# Substitutions in an antibody Fv against a Pseudomonas DUF3077 protein

The target was a DUF3077 domain-containing protein from Pseudomonas.

Target sequence: MLKITPAQPLPTVEDSLNHAVELLRCASATAYETGDHLHGTQRDLAFAVMHLIDLARGAVEKSLDRLEA

Starting Fv, with heavy (HC) and light (LC) chains each numbered sequentially: VH: EVQLVQSGAEVKKPGESLKISCKGSGYTLHFSEIGWVRQMPGKGLEWMGIIFLENSVTRYSPSFQGQVTISADKSITTAYLQWSSLKASDTAMYYCARTIVRLYGAYAYWGQGTLVTVSS VL: DIVMTQTPLSSPVTLGQPASISCRSSQSLLDIFGYNVLSWLQQRPGQPPRLLIYKGSTRASGVPDRFSGSGAGTDFTLKISRVEAEDVGVYYCMQDLLRTYTFGGGTKVEIK

The predicted pose of the binder on its target:
Amino acid sequence: MLKITPAQPLPTVEDSLNHAVELLRCASATAYETGDHLHGTQRDLAFAVMHLIDLARGAVEKSLDRLEA
Amino acid sequence: EVQLVQSGAEVKKPGESLKISCKGSGYTLHFSEIGWVRQMPGKGLEWMGIIFLENSVTRYSPSFQGQVTISADKSITTAYLQWSSLKASDTAMYYCARTIVRLYGAYAYWGQGTLVTVSS
Amino acid sequence: DIVMTQTPLSSPVTLGQPASISCRSSQSLLDIFGYNVLSWLQQRPGQPPRLLIYKGSTRASGVPDRFSGSGAGTDFTLKISRVEAEDVGVYYCMQDLLRTYTFGGGTKVEIK
Repeated sequence: MLKITPAQPLPTVEDSLNHAVELLRCASATAYETGDHLHGTQRDLAFAVMHLIDLARGAVEKSLDRLEA
Repeated sequence: EVQLVQSGAEVKKPGESLKISCKGSGYTLHFSEIGWVRQMPGKGLEWMGIIFLENSVTRYSPSFQGQVTISADKSITTAYLQWSSLKASDTAMYYCARTIVRLYGAYAYWGQGTLVTVSS
Repeated sequence: DIVMTQTPLSSPVTLGQPASISCRSSQSLLDIFGYNVLSWLQQRPGQPPRLLIYKGSTRASGVPDRFSGSGAGTDFTLKISRVEAEDVGVYYCMQDLLRTYTFGGGTKVEIK
């Protein structure tokens, strides 16, 4: 668990999106490792979850790039 | 300022165990992934594996699967690289590295390295 | 695994002259969102690696503009417009497309 000091200002939209990307990267890796140890339909579902997570991450990352520009 | 500080150099004999550490310092608001990279004397960089501090999910390079153990203690932002039985061929410099969101998986922060020497 | 091939292995360069380093991957590094997942690292003698370029062409913070990255897909180039003494070292390309990292073999840049 990360410690956040009480004196910090409220997170910006950019801060919240950066945090979401980090969580999505971890979730994608978790789904991949889960699927890698499965077979059949369960394997297919785990990899489908992984792919959906990757799509969501990419959308957030593209939005972050536009904010930087 | 984010830094990765690695444990000190090690001189070991074949067959001994070893656990080296990589501690993140500085203030962080986000969870991170930590990778381990080997550099044998006079050679290039080799990716060994990665761990996510949030849940300790790990992935190993096929060349290192079963050869080392990567672990972490999230509460102190520390990753570990561990051998149960060292070989002379494990003599190398070992780096830890971490990415941040805006770098799309690129390793932005590198530890100073831990030199491991394994000899009779 | 994605194989990363760098050329040349060694690039001796006259101070103030340009250097050019090539990296080729065994498969496209373009992700599903159109980003090239390719980075360039610099390792000065006796030092850990340092990130120079990510996304194929974006300079990392604090990297001088004499360093530039170009290319897409399978072919990438790092250029140093005017080599300085501090640029001596080994340069590596690196990819993270398929949840594994692969490094190129490295290119040694040295002053002749």

All structures and effects on binding described here were predicted by computer, not measured at the bench.

## Round 1: LC F33N and R99Y

LC Phe33 lay against target Leu55, Gly58 and Lys62. LC Arg99 touched target Tyr32 and Met50, hydrogen-bonded to Ser28 and formed a salt bridge with Asp54. The pair of substitutions came out ahead in the prediction and was carried forward.

LC Asn33 hydrogen-bonded to the backbone of target Asp54, while LC Tyr99 covered target Arg25, Ser28, Ala29 and Tyr32, keeping the Ser28 bond. A flat ring probably suited this helical surface, though either substitution could have driven the gain.

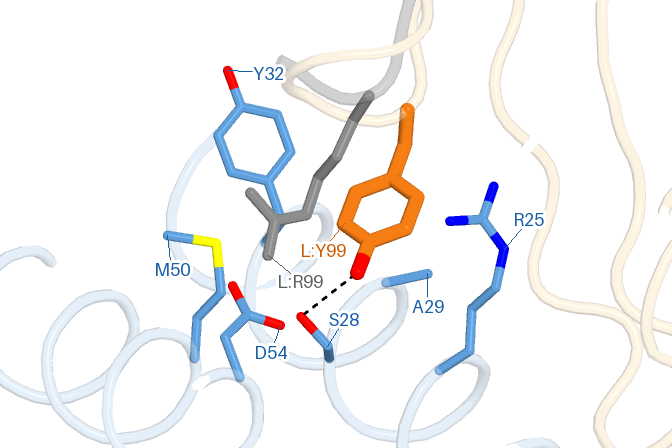
LC R99Y, with the old side chain gray, the new one orange, and target Arg25, Ser28, Ala29, Tyr32, Met50 and Asp54 blue. In every panel, a dashed line is a polar contact in that particular model; only those that persist from model to model count as bonds in the text.

## Round 2: HC Y104E

HC Tyr104 rested on target Glu61. With glutamate there, the prediction was about level with the best design so far, which stayed in place. HC Glu104 found no lasting partner, suggesting that the ring had brought little net benefit.

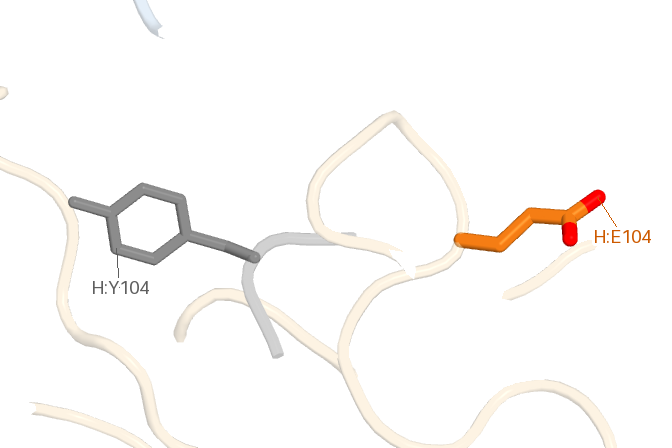
HC Y104E, with the old binder laid onto the new pose and no target residue close enough to draw.

## Round 3: HC T58K

HC Thr58 only grazed target Glu33. The substitution made no real difference to the prediction and was dropped. Lysine also just brushed that glutamate, so the opposite charges were apparently not placed to form a salt bridge.

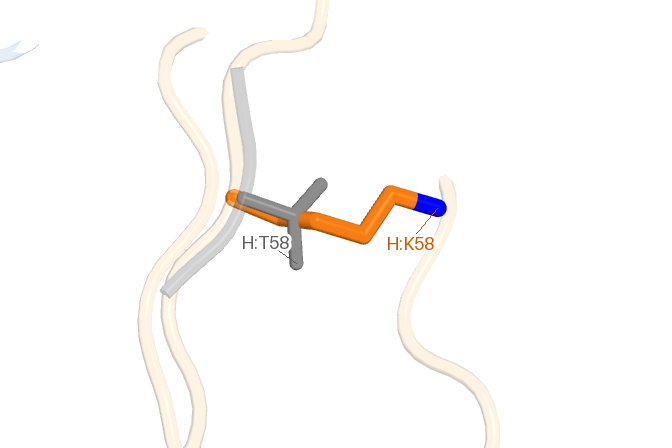
HC T58K, with no target residue near enough to show.

## Round 4: LC N33Q and Y99M

LC Asn33 held the backbone of target Asp54, and LC Tyr99 spanned target Arg25, Ser28, Ala29 and Tyr32. This variant came out behind the best design so far.

LC Gln33 touched target Gly58, LC Met99 retained only target Arg25, and the hydrogen bonds at both positions disappeared. Glutamine may have been too long and methionine too narrow, but their effects could not be separated.

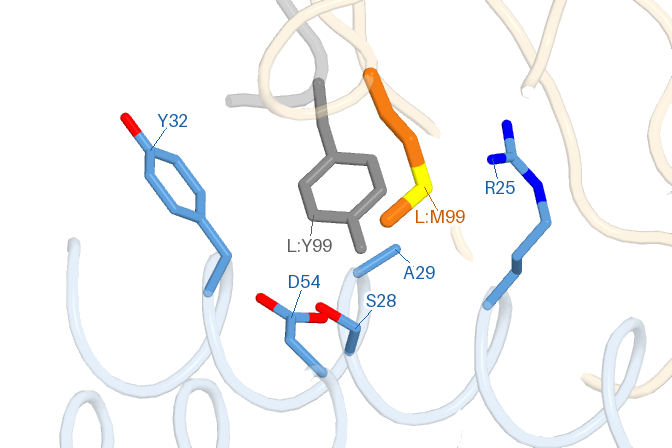
LC Y99M beside target Arg25, Ser28, Ala29, Tyr32 and Asp54.

## Round 5: HC F31H and R59Y

HC Phe31 skimmed target Glu22, while HC Arg59 leaned on target Tyr32 and formed salt bridges with Glu33 and Asp36. The prediction put the variant behind.

HC His31 touched target Leu23. HC Tyr59 contacted target Tyr32 and Glu33 and hydrogen-bonded to the backbone of Ala29 and Glu33. Losing a positive charge beside two acids was a plausible cost, although the histidine may have contributed.

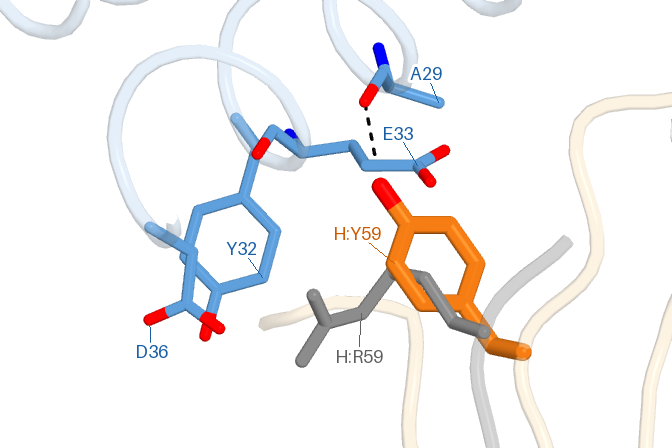
HC R59Y with target Ala29, Tyr32, Glu33 and Asp36.

## Round 6: HC R102V and LC Y99W

HC Arg102 touched target Leu64 and paired with Asp65 and Glu68. LC Tyr99 occupied its patch around target Ser28. The result was roughly a tie, and neither substitution was kept.

LC Trp99 reproduced the tyrosine's contacts, but HC Val102 scarcely reached target Glu68, and LC Asp96 and Tyr101 lost their bonds to target Arg25. Either the lost interactions mattered little here, or the larger ring and a new hydrogen bond from HC Tyr104 to target Asp65 compensated.

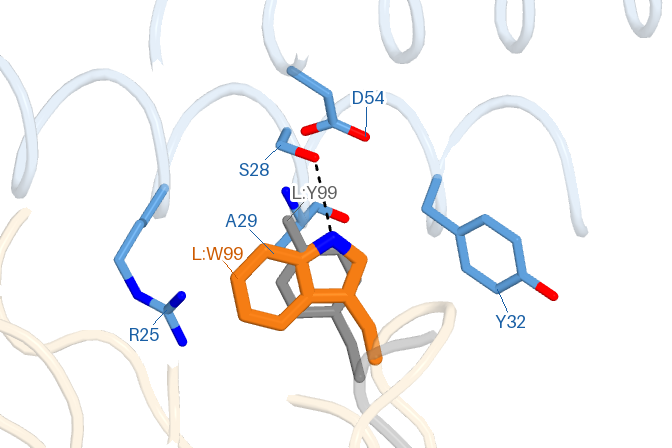
LC Y99W against target Arg25, Ser28, Ala29, Tyr32 and Asp54.

## Round 7: HC T28N and LC Y99F

HC Thr28 had no consistent contact, whereas LC Tyr99 combined ring packing with a hydrogen bond to target Ser28. The pair came out neither ahead nor behind and was set aside.

HC Asn28 grazed target Glu22. LC Phe99 kept the packing without the bond, hinting that the ring mattered more than the hydroxyl.

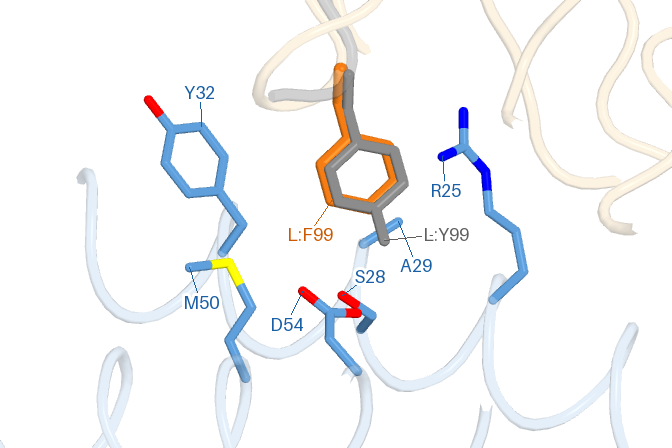
LC Y99F among target Arg25, Ser28, Ala29, Tyr32, Met50 and Asp54.

## Round 8: HC N55Y and V57E

Both original residues met target Thr30, HC Asn55 through a hydrogen bond and HC Val57 through packing. This variant fell far behind in the prediction.

It could not be placed reliably on the target, so no new contacts could be read. Tyrosine may have crowded the site, or glutamate may have been repelled by nearby target Glu33.

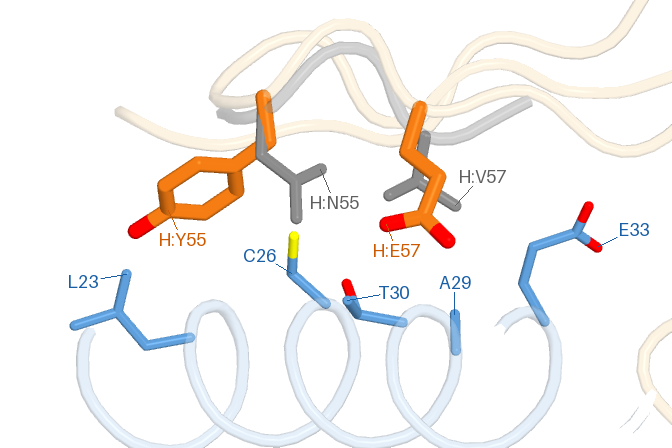
HC N55Y and V57E laid onto the earlier design's pose, with target Leu23, Cys26, Ala29, Thr30 and Glu33.

## Round 9: HC S32K

HC Ser32 sat against target Glu22. Lysine left the prediction essentially unchanged and was not retained. It touched the same glutamate without forming a salt bridge, which may explain why the added charge brought no benefit.

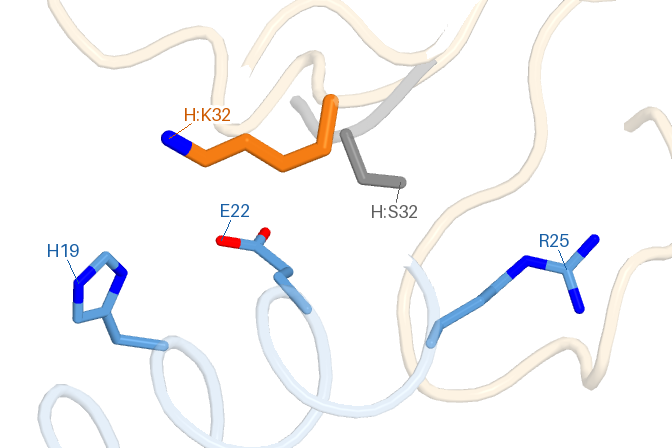
HC S32K near target His19, Glu22 and Arg25.

## Round 10: LC Y99F

LC Tyr99, hydrogen-bonded to target Ser28, was now changed alone. The variant finished about even with the best design so far, so tyrosine stayed. LC Phe99 still covered target Arg25, Ser28, Ala29 and Tyr32, giving cleaner evidence that the hydroxyl was dispensable.

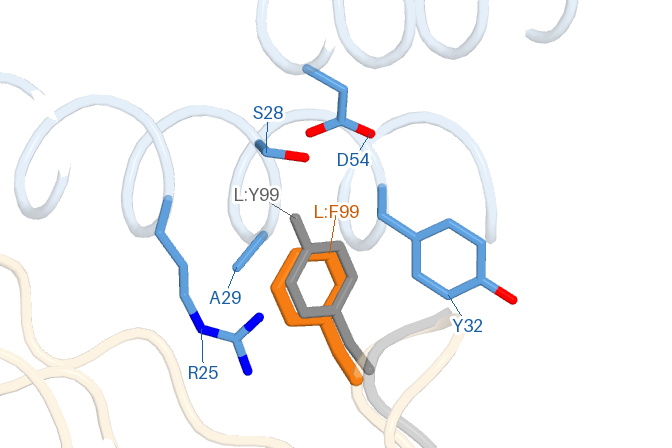
LC Y99F with target Arg25, Ser28, Ala29, Tyr32 and Asp54.

## Round 11: HC Y104G

This substitution removed the HC Tyr104 side chain that lay on target Glu61. It came out ahead in the prediction and became the best design so far.

Glycine made no stable contact itself, but HC Phe31 gained packing against target His19 and Leu23, and HC Val101 lost target Asn18 while gaining Arg25. Since glutamate had also removed the ring without helping, glycine's tiny size or backbone freedom probably let the Fv settle better.

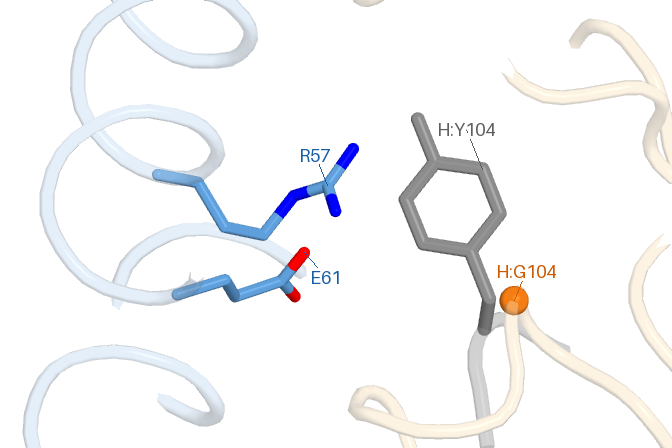
HC Y104G beside target Arg57 and Glu61.

## Round 12: HC F52N and LC Y101F

HC Phe52 covered target Arg25, Cys26 and Ala29, and LC Tyr101 hydrogen-bonded to that same arginine. Together the substitutions landed behind the best design so far.

HC Asn52 kept only target Cys26, while LC Phe101 hardly met target Arg25. Both changes stripped contacts from the arginine, so either or both could have been responsible.

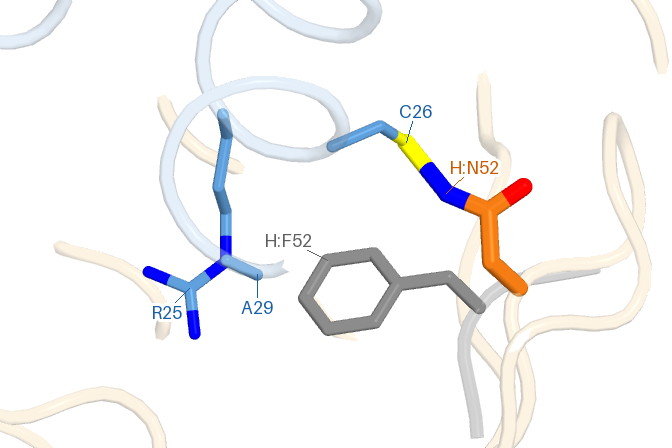
HC F52N with target Arg25, Cys26 and Ala29.

## Round 13: HC T99A and V101A

HC Thr99 had no persistent contact, and HC Val101 sat among target Val21, Glu22, Arg25 and Arg57. The prediction placed the double alanine ahead, and both substitutions were carried forward.

HC Ala99 just brushed target Glu22. HC Ala101 still touched target Val21, Glu22 and Arg25, and its backbone now hydrogen-bonded to Glu22. Less bulk may have let the loop approach the helix, though neither alanine was tested alone.

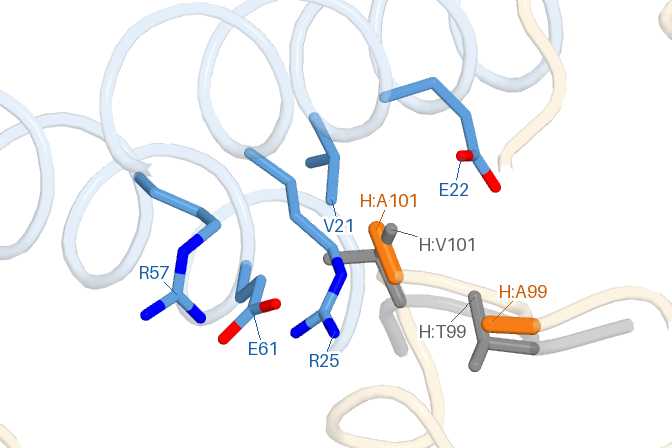
HC T99A and V101A with target Val21, Glu22, Arg25, Arg57 and Glu61.

## Round 14: HC G105L and LC Y101V

HC Gly105 made only glancing contact with target Arg25, to which LC Tyr101 hydrogen-bonded. This pair came out behind.

HC Leu105 packed against the arginine, but LC Val101 lost touch with the target. Although LC Tyr99 gained a hydrogen bond to target Arg25, that apparently did not offset the lost tyrosine, the added bulk, or both.

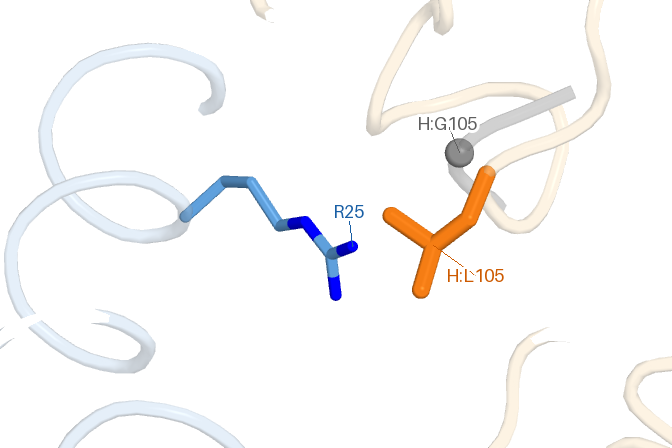
HC G105L next to target Arg25.

## Round 15: LC N33I and D96W

LC Asn33 bonded to the backbone of target Asp54, and LC Asp96 formed a salt bridge with target Arg25. In the prediction, the variant finished behind the best design so far.

LC Ile33 touched target Asp54 and Gly58 without a hydrogen bond, and LC Trp96 only skimmed target Arg25. HC Ala101 also lost its backbone bond to target Glu22. Hydrophobic side chains were probably poor replacements at one or both polar sites.

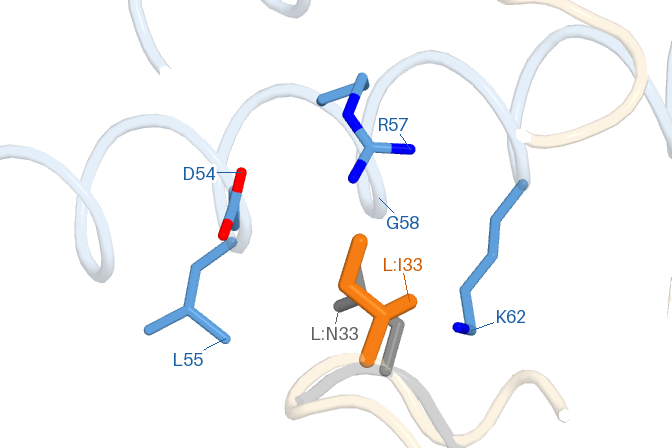
LC N33I with target Asp54, Leu55, Arg57, Gly58 and Lys62.

## The best design and what the predictions favored

The round 13 design was best overall, far ahead of the start in the prediction. It carried LC F33N and R99Y with HC T99A, V101A and Y104G.

Final sequence: VH: EVQLVQSGAEVKKPGESLKISCKGSGYTLHFSEIGWVRQMPGKGLEWMGIIFLENSVTRYSPSFQGQVTISADKSITTAYLQWSSLKASDTAMYYCARAIARLGGAYAYWGQGTLVTVSS VL: DIVMTQTPLSSPVTLGQPASISCRSSQSLLDINGYNVLSWLQQRPGQPPRLLIYKGSTRASGVPDRFSGSGAGTDFTLKISRVEAEDVGVYYCMQDLLYTYTFGGGTKVEIK

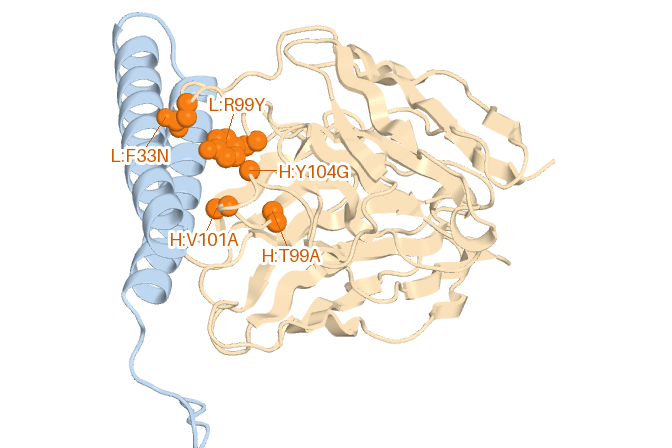
The final complex, with the target pale blue, the binder pale orange and side chains that differ from the start as orange spheres.

The predictions favored aromatic rings at LC 99 and HC 52, lying on the target helix between Arg25 and Tyr32. At LC 99, phenylalanine served about as well as tyrosine, and tryptophan seemed tolerated. Target Arg25 was the hub, also held by salt bridges from HC Glu33 and LC Asp96 and a hydrogen bond from LC Tyr101.

Around that core, the favored design matched HC Asn55 and Val57 to target Thr30, positive HC Arg59 to target Glu33 and Asp36, and the short amide of LC Asn33 to the target Asp54 backbone. In the third HC binding loop, small residues did best: glycine at 104 and the alanine pair at 99 and 101.

The main thing to avoid was the combination of bulk and negative charge beside target Thr30. Variants that stripped partners from target Arg25 usually fell behind too, and lysines added near target acids gained nothing. Every setback involved two substitutions, so these cautions applied more firmly to the pairs than to any single position.